A nanobody against a branched-chain alpha-keto acid dehydrogenase E2 subunit

The target was the E2 subunit of a branched-chain alpha-keto acid dehydrogenase from Roseobacteraceae, possibly just one domain of it. Its site took in the N-terminal loop, a short stretch of strand and loop, one face of a helix with the turn after it, and the C-terminal tail.

Target sequence: MADEIEILGLGPHGLHLSLGPVTALAPKSLLEREMGTVTEARAMEWAAAQKTELEGALTTLINGGTPQAPFDEMTLETET

Starting nanobody, a 124-residue VHH: QVQLQESGGGLVQAGGSLKLSCTASGLTSDIALMGWFRQIARKKREFVASISWKGGKINYLDSVKGRFIISRDDAKNTLYLQMNSLKPEDTAVYYCAAIRVDTTGGSLSYSAYWGQGTQVTVSS

Computed backbone of the complex, before any changes:
Amino acid sequence: MADEIEILGLGPHGLHLSLGPVTALAPKSLLEREMGTVTEARAMEWAAAQKTELEGALTTLINGGTPQAPFDEMTLETET
Amino acid sequence: QVQLQESGGGLVQAGGSLKLSCTASGLTSDIALMGWFRQIARKKREFVASISWKGGKINYLDSVKGRFIISRDDAKNTLYLQMNSLKPEDTAVYYCAAIRVDTTGGSLSYSAYWGQGTQVTVSS
């Protein structure tokens, strides 16, 4: 199975990422706070630079907790 | 090691109900989440419902929210999925999963354990 997160890309609601079968969303509001104008290139670059922190945030979400800022708005995905 | 076995699938008419069970053995204290995923033929496995194992936080796929209920019985190491108001689009193989994830020491450690799957077929 995967030993690291995958950054899936920017969608209409934010940046999608996964760890194995589990997917999560860094919402647009979080991205705007972090980088201002959000583009896929900027979001991917930000995510690569924050990969370890994103892994910690996703681990917290999977364990049922709330990640620390600036990742506190991240959620496990529940949309189709 | 961790072993999961699903049961309770079958054929049911639209509007009907089924209850899936997933019996687990070998669960370790570092299991973070258990859940149900489903796969329609040749498509990616889709999240359905999960429960965090320590905190009890429950999440559902939006399209099943209000119709499906995940629950657990810790004494029996069993995860359940009560599926109500079933629709033909719920037809899939349903898989139970247990997820371990840990970042102690700065490195991600991830494992997923899967059952064999149980077929749910909803006829119109």

All structures and binding outcomes here were predicted by computer, and none was measured in an assay. Residues are numbered sequentially along each chain, not by an antibody scheme.

In the starting model, the binder's CDR3 lay across the target's N-terminus, L19, G20 and the helix from E55 to I62. CDR1 and CDR2 met target I62 to G64, while the framework reached target P21 and the tail at T78 to T80. Each step made substitutions in the best design so far, called the parent, and was compared with it.

Step 1. K57S in CDR2 was paired with L108H in CDR3. K57 had rested against target G64, and L108 against target D3, E4, L19 and E55. The variant was predicted to bind worse and was dropped. It could not be placed reliably on the target. Serine lacks lysine's reach, and histidine is more polar than the leucine that covered target L19, so either could have been responsible.

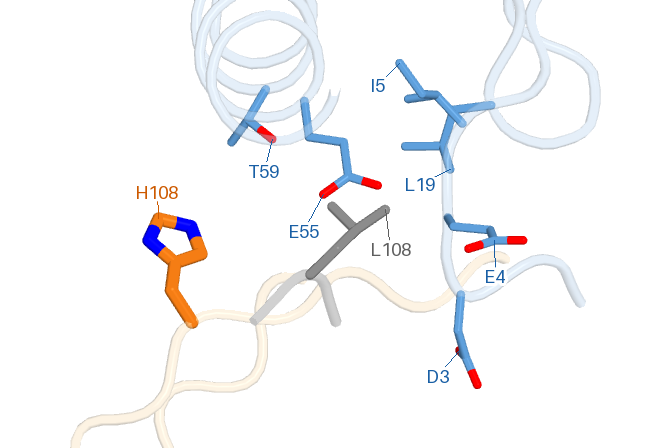
L108H, overlaid on the parent's pose near target D3, E4, L19 and E55, with the old side chain gray, the new one orange and target residues blue. Here and below, any dashes link polar atoms that lie close in one sampled model; the discussion ignores those that don't recur across predictions.

Step 2. S29E changed a CDR1 residue with no consistent target contact, and Y110I replaced a CDR3 tyrosine lying on target M1, A2, L19 and G20. The predicted effect was negative, so the parent stayed. No dependable pose emerged. Isoleucine may have covered this patch less well than a flat ring, though the added glutamate could also have hurt against an acidic target.

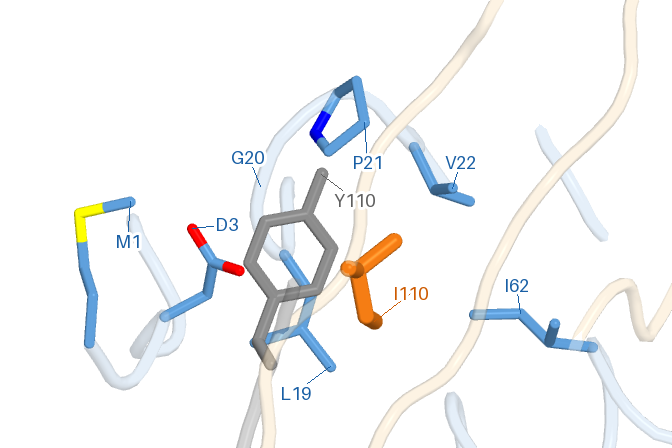
Y110I beside target M1, D3, L19 and G20.

Step 3. L33F enlarged a CDR1 side chain that sat against target I62. This design was expected to be a weaker binder and was set aside. Its position on the target was uncertain. Both residues are hydrophobic, so the bulk or shape of the ring was the likelier problem.

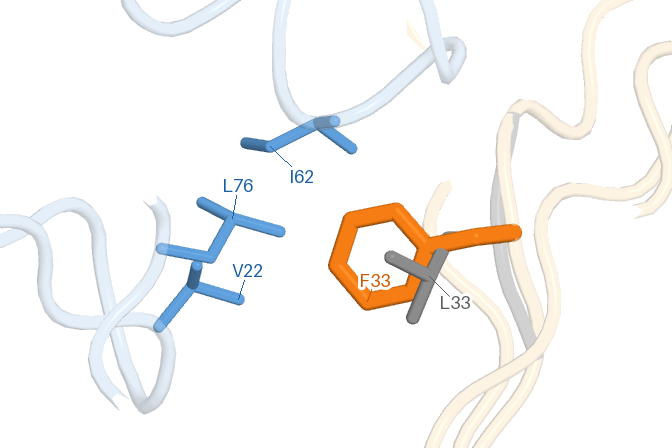
L33F, overlaid on the parent's pose near target V22, I62 and L76.

Step 4. G55L in CDR2 came with S107R in CDR3. G55 had only grazed target N63, and S107 had no lasting contact. The modelled interaction got much stronger, and this variant became the parent. L55 now lay on target G64, whose lack of a side chain leaves backbone open to cover. R107 made no persistent contact, although its charge may have suited the acidic target. The contacts pointed to the leucine, but neither substitution was tested alone.

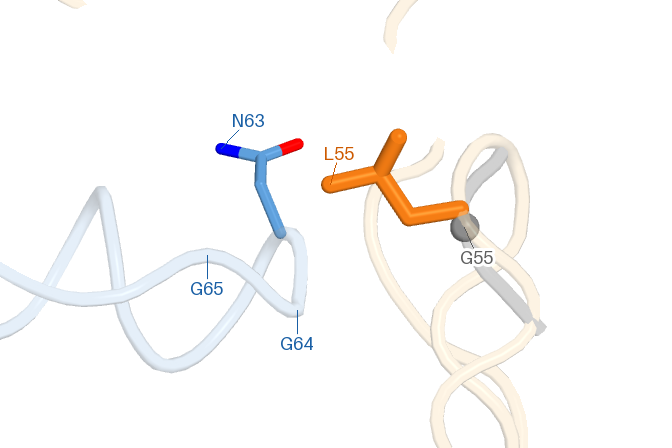
G55L at the target's N63, G64 and G65.

Step 5. Y110L replaced the CDR3 tyrosine, which in this parent touched target D3, L19 and G20 and made a backbone hydrogen bond to D3. The variant was predicted to bind far worse and was discarded. It had no well-defined binding position. Hydrophobicity alone was apparently insufficient here, and a broad ring probably fitted better over target L19 and G20.

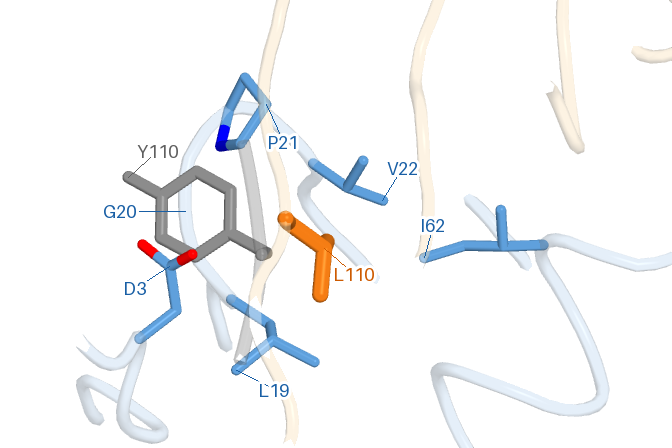
Y110L near target D3, L19, G20 and P21.

Step 6. A32P altered a CDR1 residue touching target I62 and N63, while L55V shortened the CDR2 leucine on target G64. The predicted effect was strongly negative, and the parent was retained. P32 kept both contacts and binder I99 gained one with target V22, but V55 only brushed target N63 and G64. Valine's shorter reach was a plausible cause, as was proline's constraint on the CDR1 backbone.

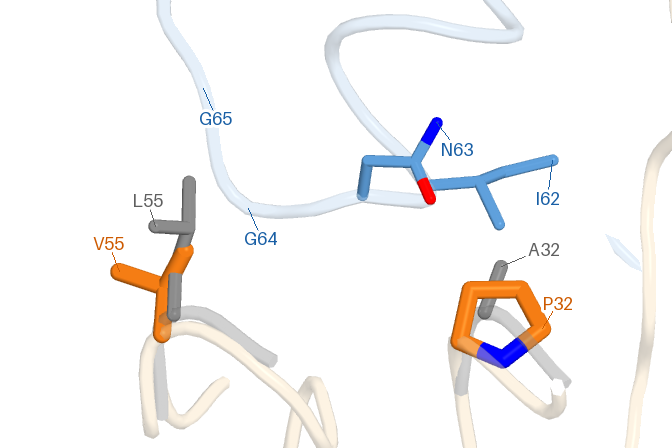
A32P and L55V around target I62, N63, G64 and G65.

Step 7. Y110P put proline in place of the ring that met target D3, L19 and G20. The modelled interaction got much weaker, so the tyrosine stayed. The variant found no convincing pose. Proline offers little surface, restricts the loop and has no backbone NH, any of which could have disturbed this contact.

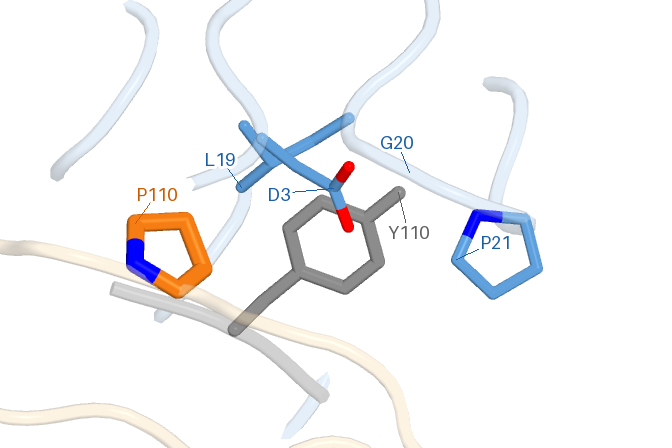
Y110P with target D3, L19, G20 and P21.

Step 8. I99V and L108N both changed CDR3. I99 had touched target P21, while L108 lay among target D3, E4, L19 and E55, with a hydrogen bond between its backbone and that of D3. The result was expected to be a far weaker binder and was not kept. Its placement was unreliable. As in step 1, a polar residue at 108 may have suited target L19 poorly, but the trimming of I99 could not be ruled out.

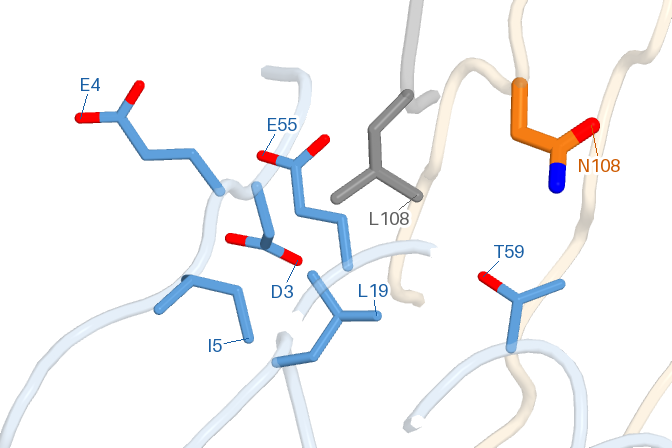
L108N among target D3, E4, L19 and E55.

Step 9. L55G removed the CDR2 side chain on target G64, and A112S added a hydroxyl to a CDR3 alanine against target P21. Binding was predicted to be much worse, leaving the parent unchanged. No clear docking position remained. R107 was still present, which hinted that L55 had mattered in step 4, although a polar serine against the proline ring may also have been costly.

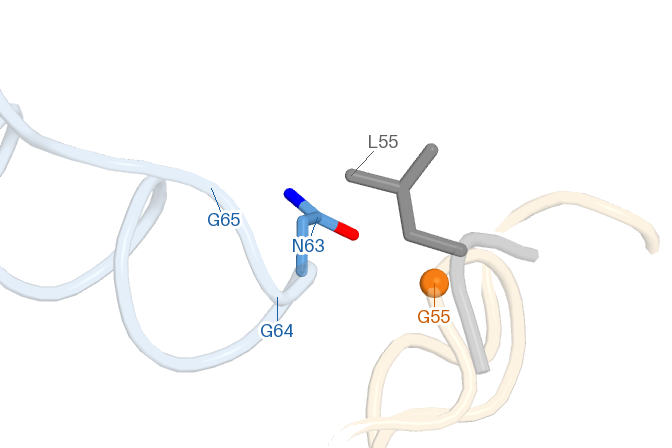
L55G next to target N63, G64 and G65.

Step 10. S52A and N59L both changed CDR2. Binder S52 had sat against target N63, and binder N59 had scarcely reached target L76 and T78. This variant was predicted to bind better and became the parent. A52 kept the contact with N63, and L59 settled onto L76 and T78, while binder A112 lost touch with target P21. New nonpolar packing against the tail was a likely explanation, though the two substitutions were not separated.

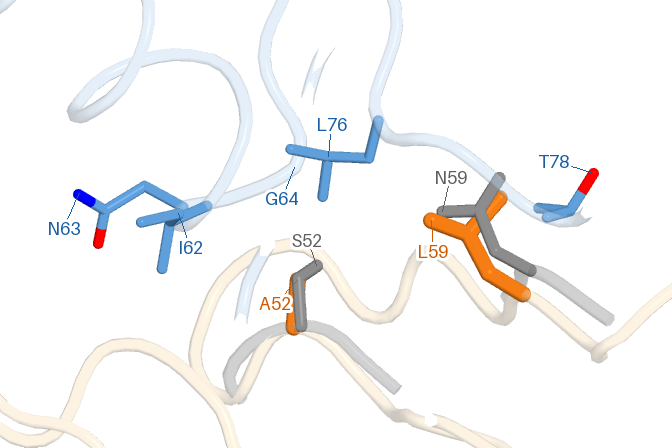
S52A and N59L near target N63, L76 and T78.

Step 11. L55P replaced the CDR2 leucine on target G64, and V101A shrank a CDR3 valine touching target T59 and I62. The predicted effect was large and negative, and neither was carried forward. The complex could not be modelled with confidence. Proline may have distorted CDR2, and alanine may have left a gap against the helix.

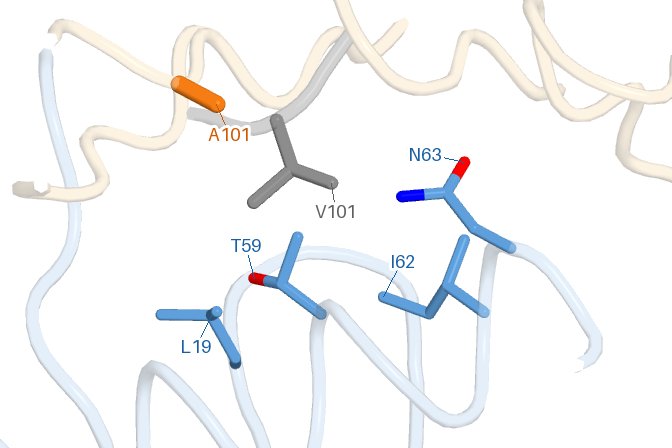
V101A facing target L19, T59 and I62.

Step 12. Y110W enlarged the CDR3 ring that touched target D3, L19 and G20 at a position with a backbone hydrogen bond to D3. The modelled interaction got stronger, and the tryptophan was carried forward. W110 lay on L19 and G20 without the D3 contacts, and binder A112 regained target P21. Given the results with leucine and proline, broad aromatic coverage seemed to matter more than that hydrogen bond.

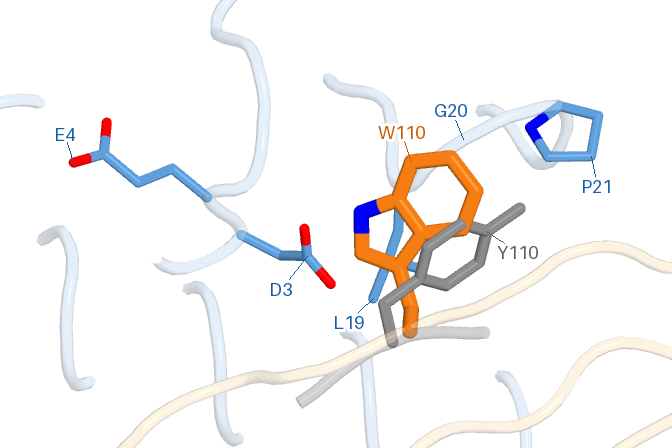
Y110W over target D3, L19, G20 and P21.

Step 13. L55Y and K57D replaced two CDR2 residues that both rested on target G64. The variant was expected to be a much weaker binder and was rejected. Its pose was unresolved. Tyrosine may have been too bulky at the turn, or aspartate too short and unfavorably charged for an acidic target.

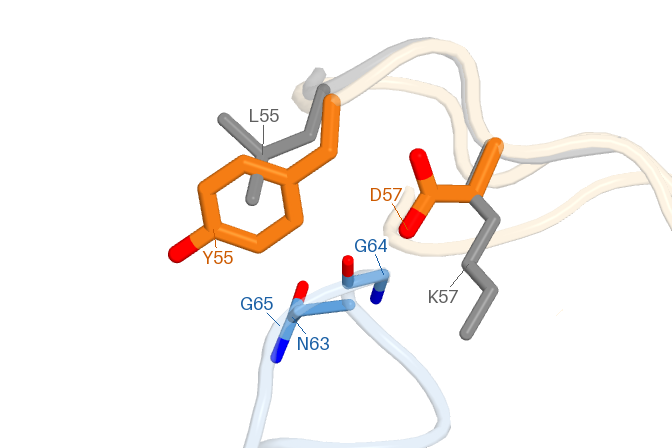
L55Y and K57D, overlaid on the parent's pose at target N63, G64 and G65.

Step 14. R107E and S109D put two acids into CDR3, where R107 had no regular contact and S109 lightly touched target D3. The variant was predicted to bind far worse, so the parent stood. Neither acid held a contact. Binder A32 lost target I62, binder L61 lost target T80, and binder D62 exchanged its backbone hydrogen bond with target T78 for one to E79. Binder F47 moved against T78. Repulsion from the target's acidic N-terminus was a reasonable explanation, even without direct contact.

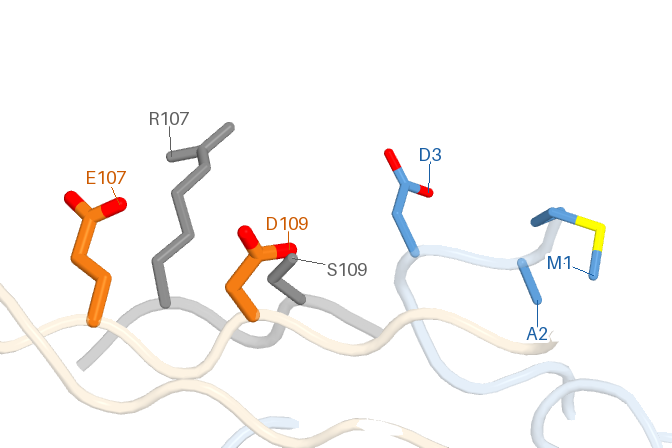
S109D and R107E near target M1, A2 and D3.

Step 15. T103S removed a methyl group from a CDR3 residue lying on target T59. The modelled interaction became far weaker, and the threonine was kept. S103 no longer held that contact. As in step 14, the binder's contacts from A32 and L61 and the backbone hydrogen bond from D62 to target T78 disappeared. New ones formed with target V22, T78 and E79. The methyl probably helped seat CDR3 on the helix.

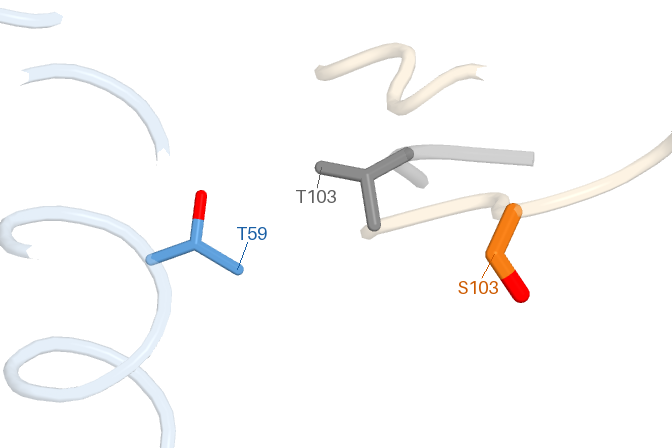
T103S opposite target T59.

Step 16. V101I lengthened the CDR3 valine on target L19 and T59, and W110Y restored tyrosine over target L19 and G20. The predicted effect was negative, and the parent remained. I101 touched target T59 and I62, Y110 still covered L19 and G20, and binder A32 lost I62. Undoing step 12 could have explained the decline alone, so the effect of isoleucine stayed unclear.

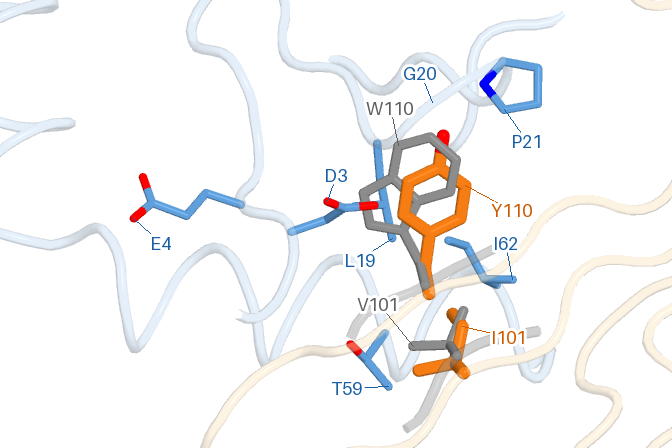
W110Y and V101I with target L19, G20, T59 and I62.

Step 17. A52L enlarged the CDR2 alanine against target N63. This variant was expected to be a far weaker binder and was not adopted. It had no trustworthy pose. Serine and alanine had both fitted here, so leucine probably crowded the end of the helix.

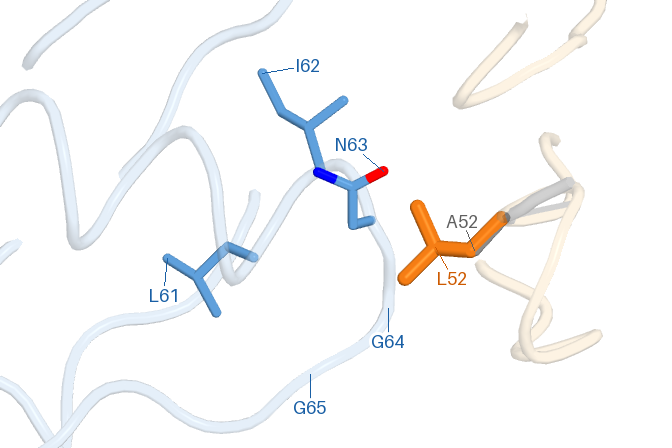
A52L, overlaid on the parent's pose near target I62, N63 and G64.

The best design came from step 12 and carried S52A, G55L, N59L, S107R and Y110W. Its interface was modelled with confidence, and it was predicted to bind far better than the starting nanobody.

Final sequence: QVQLQESGGGLVQAGGSLKLSCTASGLTSDIALMGWFRQIARKKREFVASIAWKLGKILYLDSVKGRFIISRDDAKNTLYLQMNSLKPEDTAVYYCAAIRVDTTGGRLSWSAYWGQGTQVTVSS

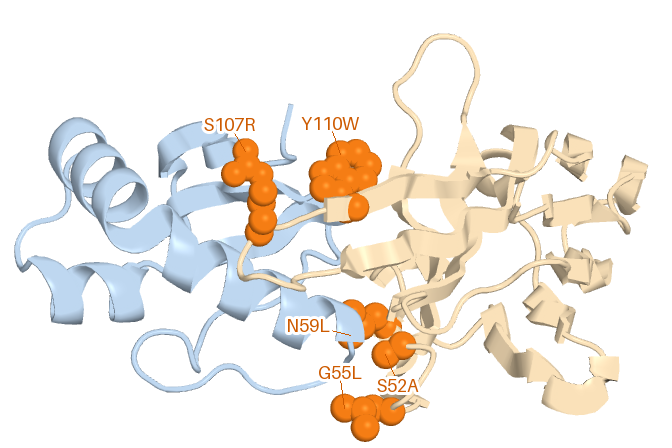
The whole final complex, with the target pale blue, the binder pale orange and side chains that differ from the start as orange spheres.

The predictions favored closely fitted, mostly nonpolar side chains. In the binder's CDR3, single substitutions supported a large aromatic at 110 over target L19 and G20, with tryptophan the best tried, and threonine at 103 on target T59. In CDR1 and CDR2, they supported leucine at 33 on target I62 and a small residue at 52 against target N63.

Paired substitutions gave less certain support to the binder's L55 and K57 on target G64, L59 on target L76 and T78, V101 on target L19 and T59, and L108 on target E4, L19 and E55. Binder F37, I99, A112 and W114 surrounded target P21, and binder L61 and D62 held the tail, but none was tested alone.

The predictions argued against phenylalanine at binder position 33, leucine at 52, serine at 103 and nonaromatic residues at 110. More tentatively, they disfavored polar residues at 108, replacing L55, and adding negative charge near this acidic target.